# Designing a minibinder against a translational machinery protein

The target is a translational machinery protein with this sequence: MSFFHAVLLIDHHTAKILQFDAKQVEIETVFEKTLHTRQHNSEVRTEHEFFTEVCNALDGITEILVVGSHMAQADFRRNIEKHHAAVAKRVVGWETVDHPTDAQLVAFARHYFAEHEREAQSPPAE

The starting binder is: SNETAEKFLALEREVRIELALFMKEFIETGDLKLEDRFFKKMKKKYSEEDYNTLLEFILFYMFAKSNKDPAYQELYKYMDEVLKAALKEAAQ

Backbone model:
């Protein structure tokens, strides 16, 4: 079974991935891990490893909406365009929200789903 | 089947009642301040698993409600019945 949509809430240290299918929404959280064995390059490798884990969690998703701060989105976009082209092709939108709370995530999803319902019901003008 | 609703039904009665009371007020207002207070309370009071189940229910409820596909409308109707049952329990 393929999840139809994912909403990715991303910052540099955590990602929440809401996955939608015909039966459920699932929430997965990915955390940045500390590299204990290579401290010289740990910060740079940790970010790349974190974004790789996020992309692995998005495997099989058809359409991805990315939500996050401008800086987090820019860094994530740059990483996936270089290293995860298949994921990058599935991102259908980028929404800037600084440090979103769970209440803001719900409010955003409510507005997003309402907008999709409205557009689906409106015939195109000829 | 509606797996998100089944996870919600597996929660303790008090947790289901709190969500149902919130949803009743939320559906009528859409007040972000009310939502923020609810999520903060639930996150502090309950396990991460219970909290995530509540968040998933709210998100899937809105998703199913907005989708015109009859299969999603049937899922929405079921979730709405689950909420109404919890509200009835709250009044007892």
């Amino acid at each position: 079974m393929s999840f139809f949509h994912a909403v990715l809430l991303i910052d540099h240290h955590t990602a929440k991935i809401l996955q939608f299918d015909a039966k459920q929404v699932e929430i997965e959280t990915v955390f940045e891990k500390t590299l204990h064995t290579r401290q010289h390059n740990s910060e740079v490798r940790t970010e790349h490893e974190f974004f790789t884990e996020v992309c692995n969690a998005l495997d099989g998703i058809t359409e991805i909406l990315v939500v996050g701060s401008h800086m987090a989105q820019a860094d994530f976009r740059r990483n996936i365009e270089k290293h995860h082209a298949a994921v990058a092709k599935r991102v259908v939108g980028w929404e800037t929200v600084d440090h979103p709370t769970d209440a803001q995530l719900v409010a955003f999803a409510r507005h997003y789903f309402a907008e999709h319902e409205r557009e689906a019901q409106s015939p195109p003008a000829e | 089947s509606n797996e998100t609703a089944e996870k919600f039904l597996a929660l303790e009665r008090e947790v289901r009642i709190e969500l149902a009371l919130f949803m009743k007020e939320f559906i009528e207002t859409g007040d972000l301040k009310l939502e923020d207070r609810f999520f903060k309370k639930m996150k502090k009071k309950y396990s991460e698993e219970d909290y995530n189940t509540l968040l998933e229910f709210i998100l899937f409820y809105m998703f199913a409600k907005s989708n015109k596909d009859p299969a999603y409308q049937e899922l929405y109707k079921y979730m709405d019945e689950v909420l109404k049952a919890a509200l009835k329990e709250a009044a007892q």

All structures and effects described here are computed predictions, without experimental confirmation.

## Step 1

Q: What happens on mutating binder Phe39 to Ser?

A: The mutation is predicted to impair binding. Phe39, in helix 3, rests against target Asp102, Ala103 and Val106. Serine probably cannot cover that patch, and the binder has no reliable placement.

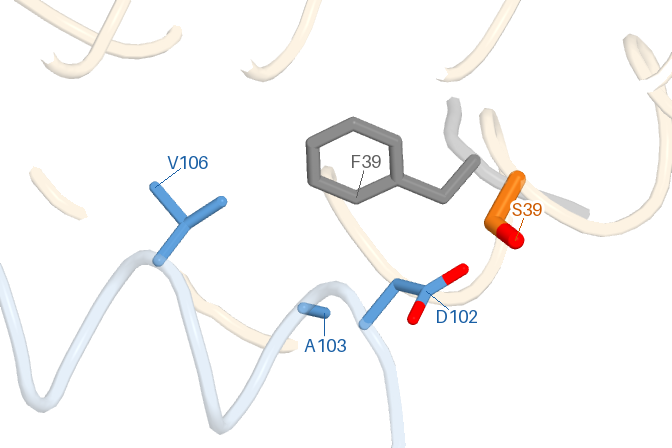
Phe39 to Ser is overlaid on the earlier pose, with the old side chain gray, the new one orange, and target Asp102, Ala103 and Val106 blue. These views use one predicted model apiece and draw its polar contacts as dashes; the text counts only contacts that most of the models share.

## Step 2

Q: How about binder Asn2 to Asp with Phe39 to Ile?

A: The pair is expected to hurt, and the pose becomes uncertain. Asn2 only grazes target Lys23, so suspicion falls on position 39, where a hydrophobic branch may not replace a broad ring.

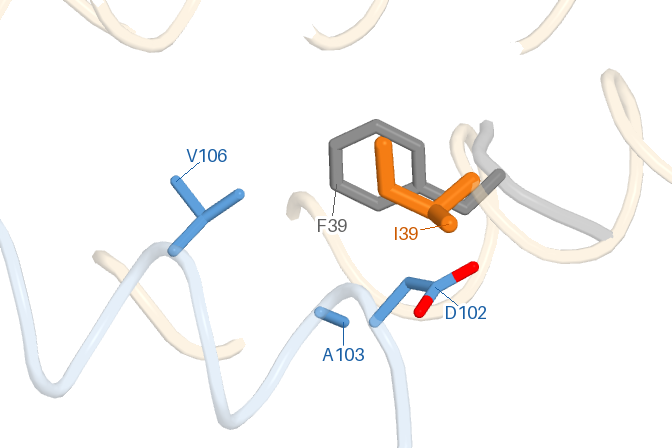
Phe39 to Ile is overlaid on the earlier pose beside target Asp102, Ala103 and Val106.

## Step 3

Q: What follows from binder Lys43 to Asn and Met62 to Trp?

A: The modelled interface deteriorates, leaving no dependable pose. Lys43 merely brushes target Asp102, while Met62, in helix 4, lies against target Val106 and Arg110. Tryptophan may be too bulky there.

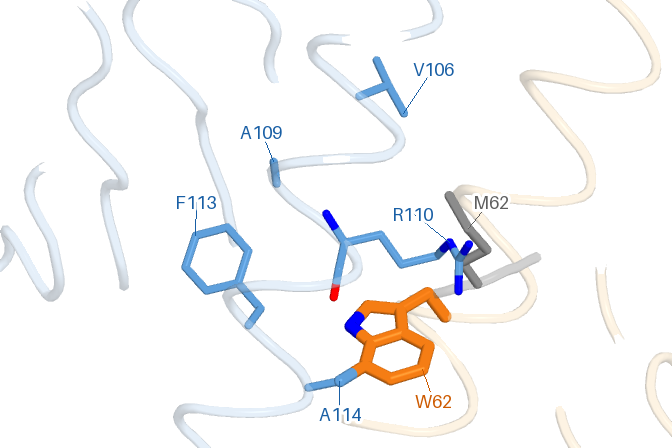
Met62 to Trp appears with target Val106, Arg110 and Phe113.

## Step 4

Q: What of binder Leu55 to Asn, Phe60 to Tyr and Lys68 to Asn?

A: Together they are predicted to impair binding. The original residues touch target Ile27, Lys23 through Val25, and Gln121, respectively. The variant cannot be placed reliably, perhaps because helix 4's packing face becomes more polar.

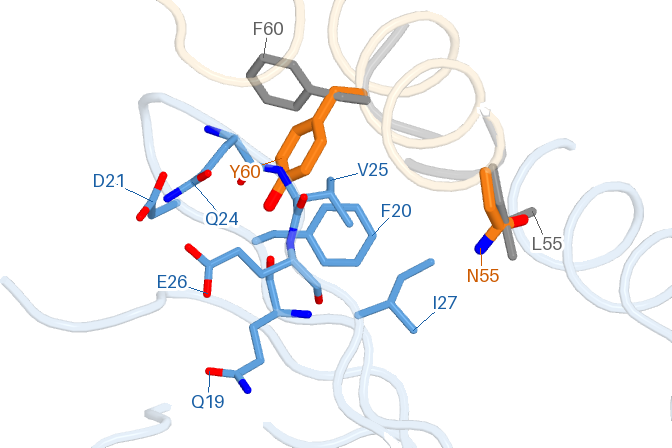
Phe60 to Tyr and Leu55 to Asn are overlaid on the earlier pose near target Gln24, Val25 and Ile27.

## Step 5

Q: How does binder Phe39 to Arg fare?

A: It is expected to hurt, so the starting design remains the current lead. No clear pose emerges. Arginine is large, but its charge probably suits target Ala103 and Val106 poorly.

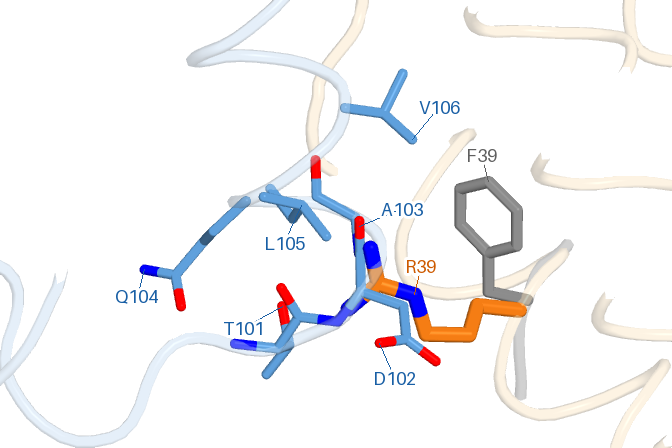
Phe39 to Arg is overlaid on the earlier pose beside target Asp102, Ala103 and Val106.

## Step 6

Q: What do binder Glu35 to Asp and Leu75 to Ser do?

A: The modelled interface improves greatly, and this becomes the current lead. In helix 5, Ser75 hydrogen-bonds to the backbone of target Ala22, which leucine hardly reaches. The shorter Asp35, in a loop, gives up a salt bridge to target Arg110, but binder Leu34 now meets target Val106 and Ala107, and binder Asp36 hydrogen-bonds to target Thr101. Either mutation could drive the gain.

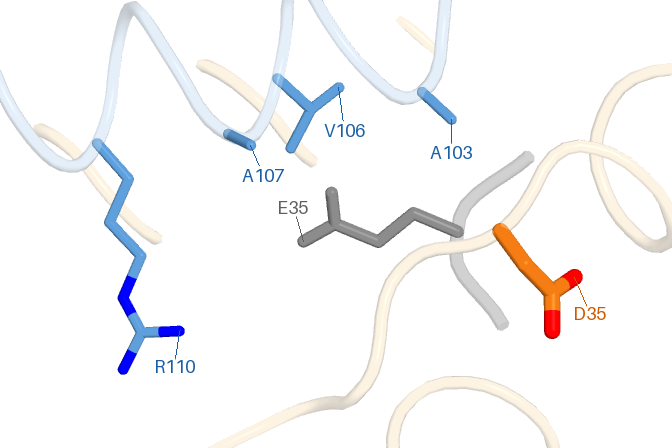
Glu35 to Asp is shown with target Ala103, Val106, Ala107 and Arg110.

## Step 7

Q: And binder Ser66 to Glu?

A: Predicted binding is essentially unchanged, and the current lead stays. This helix 4 serine skims target Phe113, Ala114 and Glu117, while glutamate skims target Arg110, suggesting that neither contributes much.

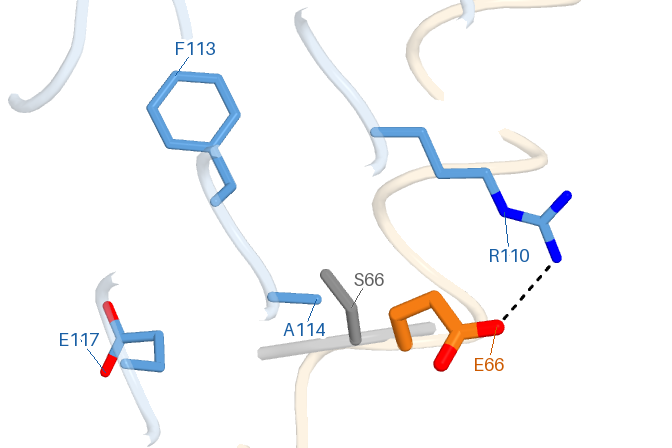
Ser66 to Glu appears among target Arg110, Phe113, Ala114 and Glu117.

## Step 8

Q: What comes of binder Asn2 to Ala with Phe63 to Ser?

A: The pair is expected to hurt badly. Asn2 is peripheral, whereas Phe63, in helix 4, nestles against target Phe20 and Phe113. Losing that hydrophobic contact may explain why no trustworthy pose remains.

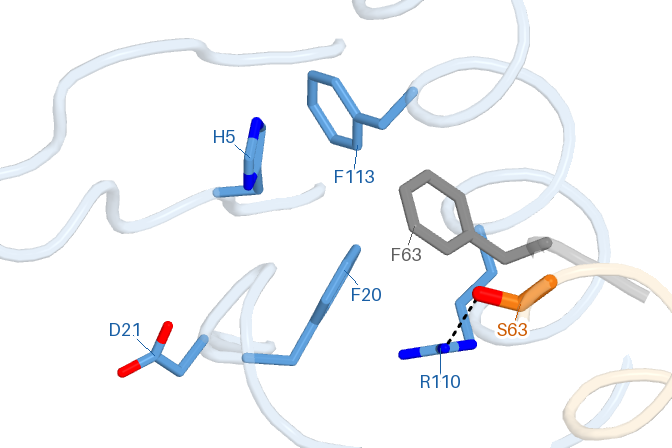
Phe63 to Ser is shown with target Phe20 and Phe113.

## Step 9

Q: What does binder Leu34 to Tyr change?

A: The modelled interface deteriorates. This loop residue trades target Val106 and Ala107 for Ala103, suggesting that the larger ring does not fit where leucine sits.

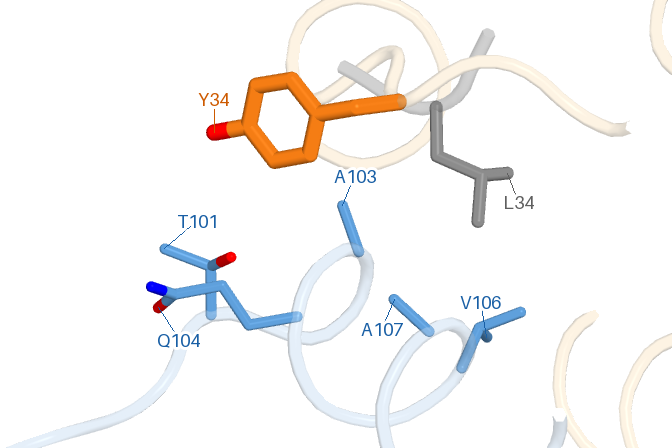
Leu34 to Tyr appears beside target Ala103, Val106 and Ala107.

## Step 10

Q: How do binder Thr4 to Met, Lys68 to Asn and Tyr72 to Lys fare?

A: They are predicted to impair binding. Met4, in helix 1, loses threonine's hydrogen bond to the target Val25 backbone, Asn68 lets go of target Glu117, and Lys72 keeps target Ala22 but loses Asp21. Binder Ser75 also loses its hydrogen bond, so the damage may be shared.

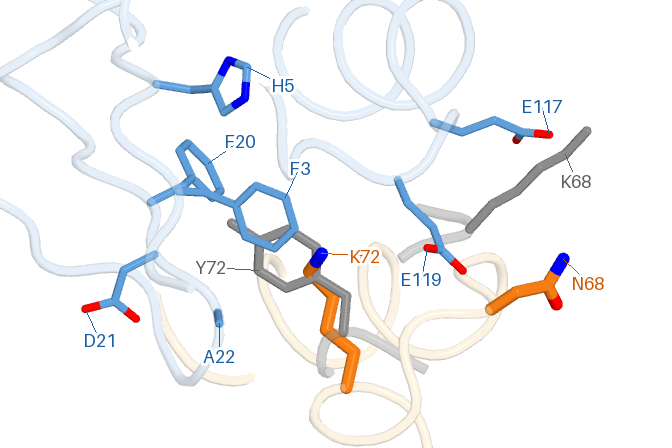
Tyr72 to Lys and Lys68 to Asn are shown with target Asp21, Ala22 and Glu117.

## Step 11

Q: What about binder Leu34 to Lys and Leu55 to Lys?

A: The modelled interface deteriorates sharply. Lys34 loses contact with target Val106. Lys55 forms a salt bridge with target Asp102, but binder Lys43 loses its own, and the new charge sits near target Lys16. Repulsion and lost packing on target Ile27 plausibly add to the cost.

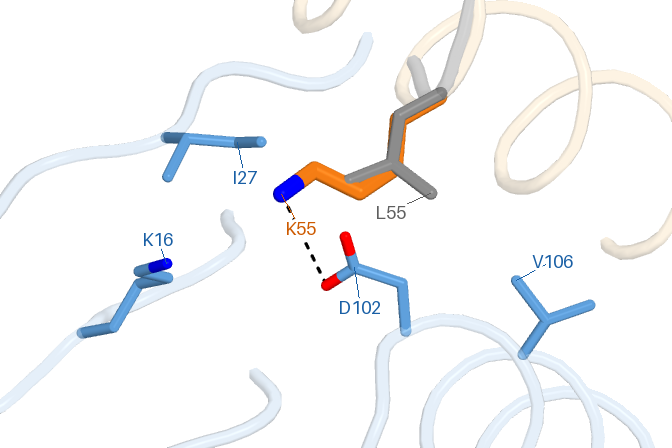
Leu55 to Lys appears with target Lys16, Ile27 and Asp102.

## Step 12

Q: What results from binder Tyr51 to His, Leu59 to Arg and Lys68 to Tyr?

A: They are expected to hurt severely. In the current lead, Tyr51 hydrogen-bonds to target Asp102, Leu59 covers target Leu18 and Val106, and Lys68 engages target Glu117. The variant has no convincing pose; arginine's charge in a hydrophobic patch is a likely contributor.

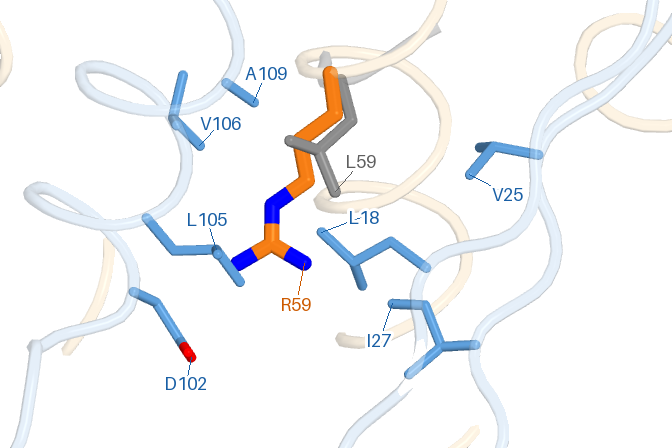
Leu59 to Arg is overlaid on the earlier pose near target Leu18, Val25 and Val106.

## Step 13

Q: What do binder Glu3 to Leu, Glu56 to Ala and Phe63 to Ile do?

A: They are predicted to improve binding, and all three join the current lead. Leu3 stays against target Gln24 without glutamate's hydrogen bonds, and Ala56 keeps target Val25 but releases Ile27. Ile63 retains target Phe20 and exchanges Phe113 for Ala109 and Arg110. Shedding charge beside nonpolar surface may help, though the contacts alone do not explain the gain.

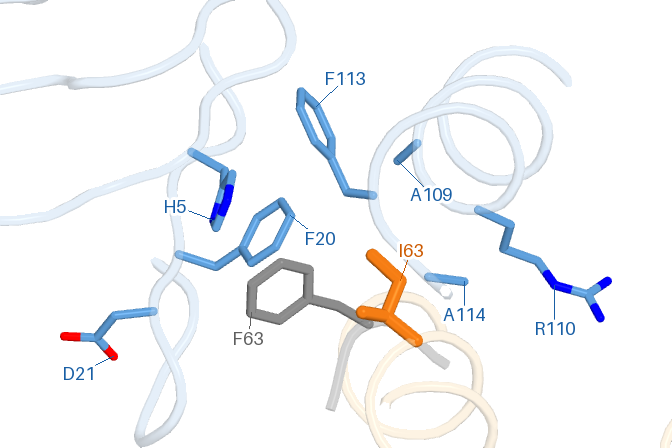
Phe63 to Ile is shown with target Phe20, Ala109, Arg110 and Phe113.

## Step 14

Q: How about binder Leu59 to Val, Met62 to Trp and Tyr72 to His?

A: The combination is expected to hurt. Val59 and Trp62 keep the same partners, though perhaps with a poorer fit. His72 loses tyrosine's hydrogen bond to the target Asp21 backbone, and binder Ser75 loses its bond to target Ala22. No single cause is isolated.

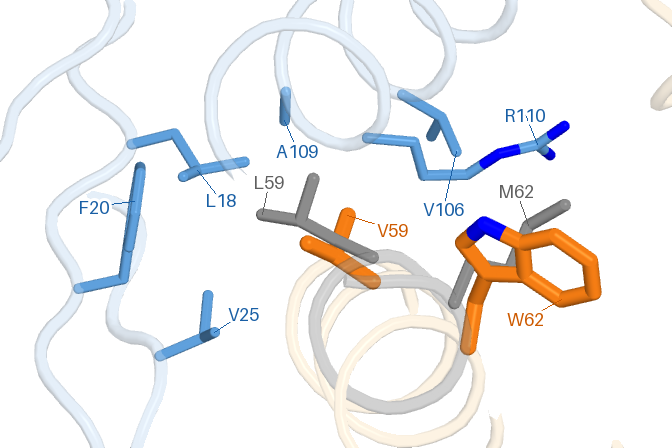
Leu59 to Val and Met62 to Trp appear with target Leu18, Val25, Val106 and Arg110.

## Step 15

Q: What happens with binder Phe60 to Leu?

A: It is expected to help greatly and enters the current lead. Leu60 keeps target Ala22, Lys23 and Val25 while leaving Gln24, and binder Leu3 and Thr4 gain backbone-to-backbone hydrogen bonds with target Lys23. The smaller side chain seemingly lets the binder's N-terminus settle closer.

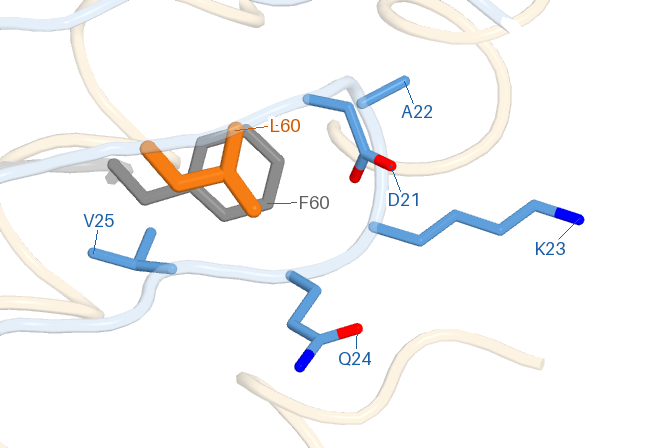
Phe60 to Leu is shown beside target Asp21 through Val25.

## Step 16

Q: What of binder Tyr51 to Glu with Leu60 to Asn?

A: The modelled interface deteriorates. Glu51 replaces a hydrogen bond to target Asp102 with a nearby like charge. Asn60 bonds to the target Asp21 backbone but loses packing on Ala22 and Lys23. Both exchanges could be costly.

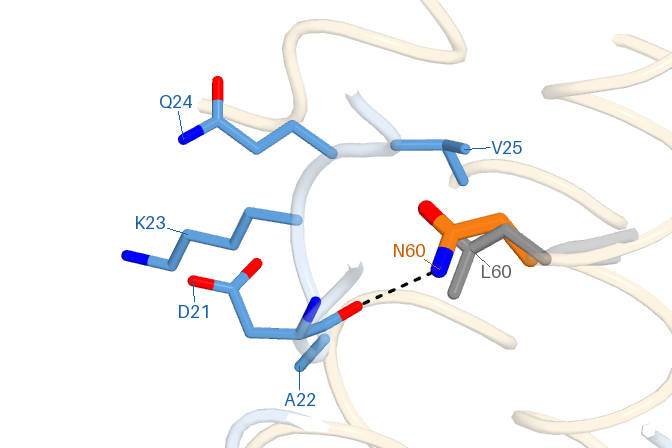
Leu60 to Asn appears with target Asp21, Ala22, Lys23 and Val25.

## Step 17

Q: How do binder Asn2 to Tyr, Ala56 to Phe and Ile63 to Lys fare?

A: They are predicted to impair binding severely. Tyr2 scarcely meets target Lys23, while Phe56 spreads over target Leu18, Val25 and Ile27. Lys63 hydrogen-bonds to target His5 and the Phe113 backbone, but brings charge among aromatic rings. Binder Leu55 and Leu59 lose target Ile27 and Phe20, respectively, so crowding and charge burial may outweigh the new contacts.

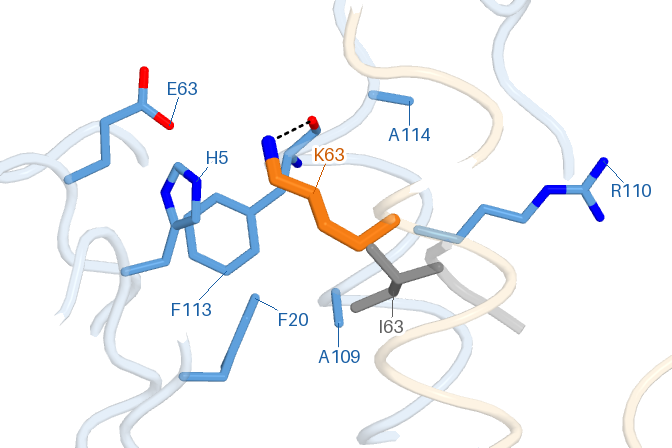
Ile63 to Lys is shown with target His5, Phe20 and Phe113.

## What this target wants

The best design comes from step 15 and is predicted to bind far better than the start. It carries Glu3 to Leu, Glu35 to Asp, Glu56 to Ala, Phe60 to Leu, Phe63 to Ile and Leu75 to Ser.

Its sequence is: SNLTAEKFLALEREVRIELALFMKEFIETGDLKLDDRFFKKMKKKYSEEDYNTLLAFILLYMIAKSNKDPAYQESYKYMDEVLKAALKEAAQ

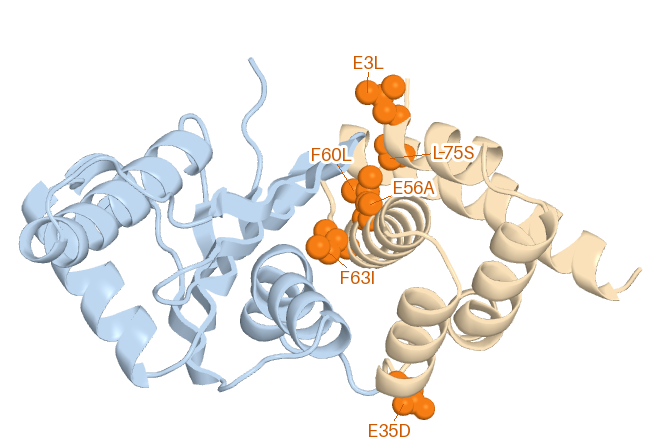
The final complex shows the target in pale blue and the binder in pale orange, with side chains that differ from the start as orange spheres.

The predictions favor an aliphatic face on binder helix 4: Leu55, Ala56, Leu59, Leu60 and Ile63 together cover target Leu18, Phe20, Val25, Ile27, Val106 and Phe113. Single mutations support leucine over phenylalanine at binder position 60, leucine over tyrosine at 34, and phenylalanine over serine or arginine at 39, the last two positions lying against target Ala103.

Around that core, the favored design makes hydrogen bonds from binder Leu3, Thr4 and Ser75 to the target backbone around Ala22 and Lys23, from binder Asp36 and Tyr51 to target Thr101 and Asp102, and from binder Tyr72 to target His5.

Judging from combined mutations, and so less certainly, the predictions disfavor polar or charged side chains at binder positions 55, 59, 60 and 63, tryptophan at 62, and an acid at 51 facing target Asp102.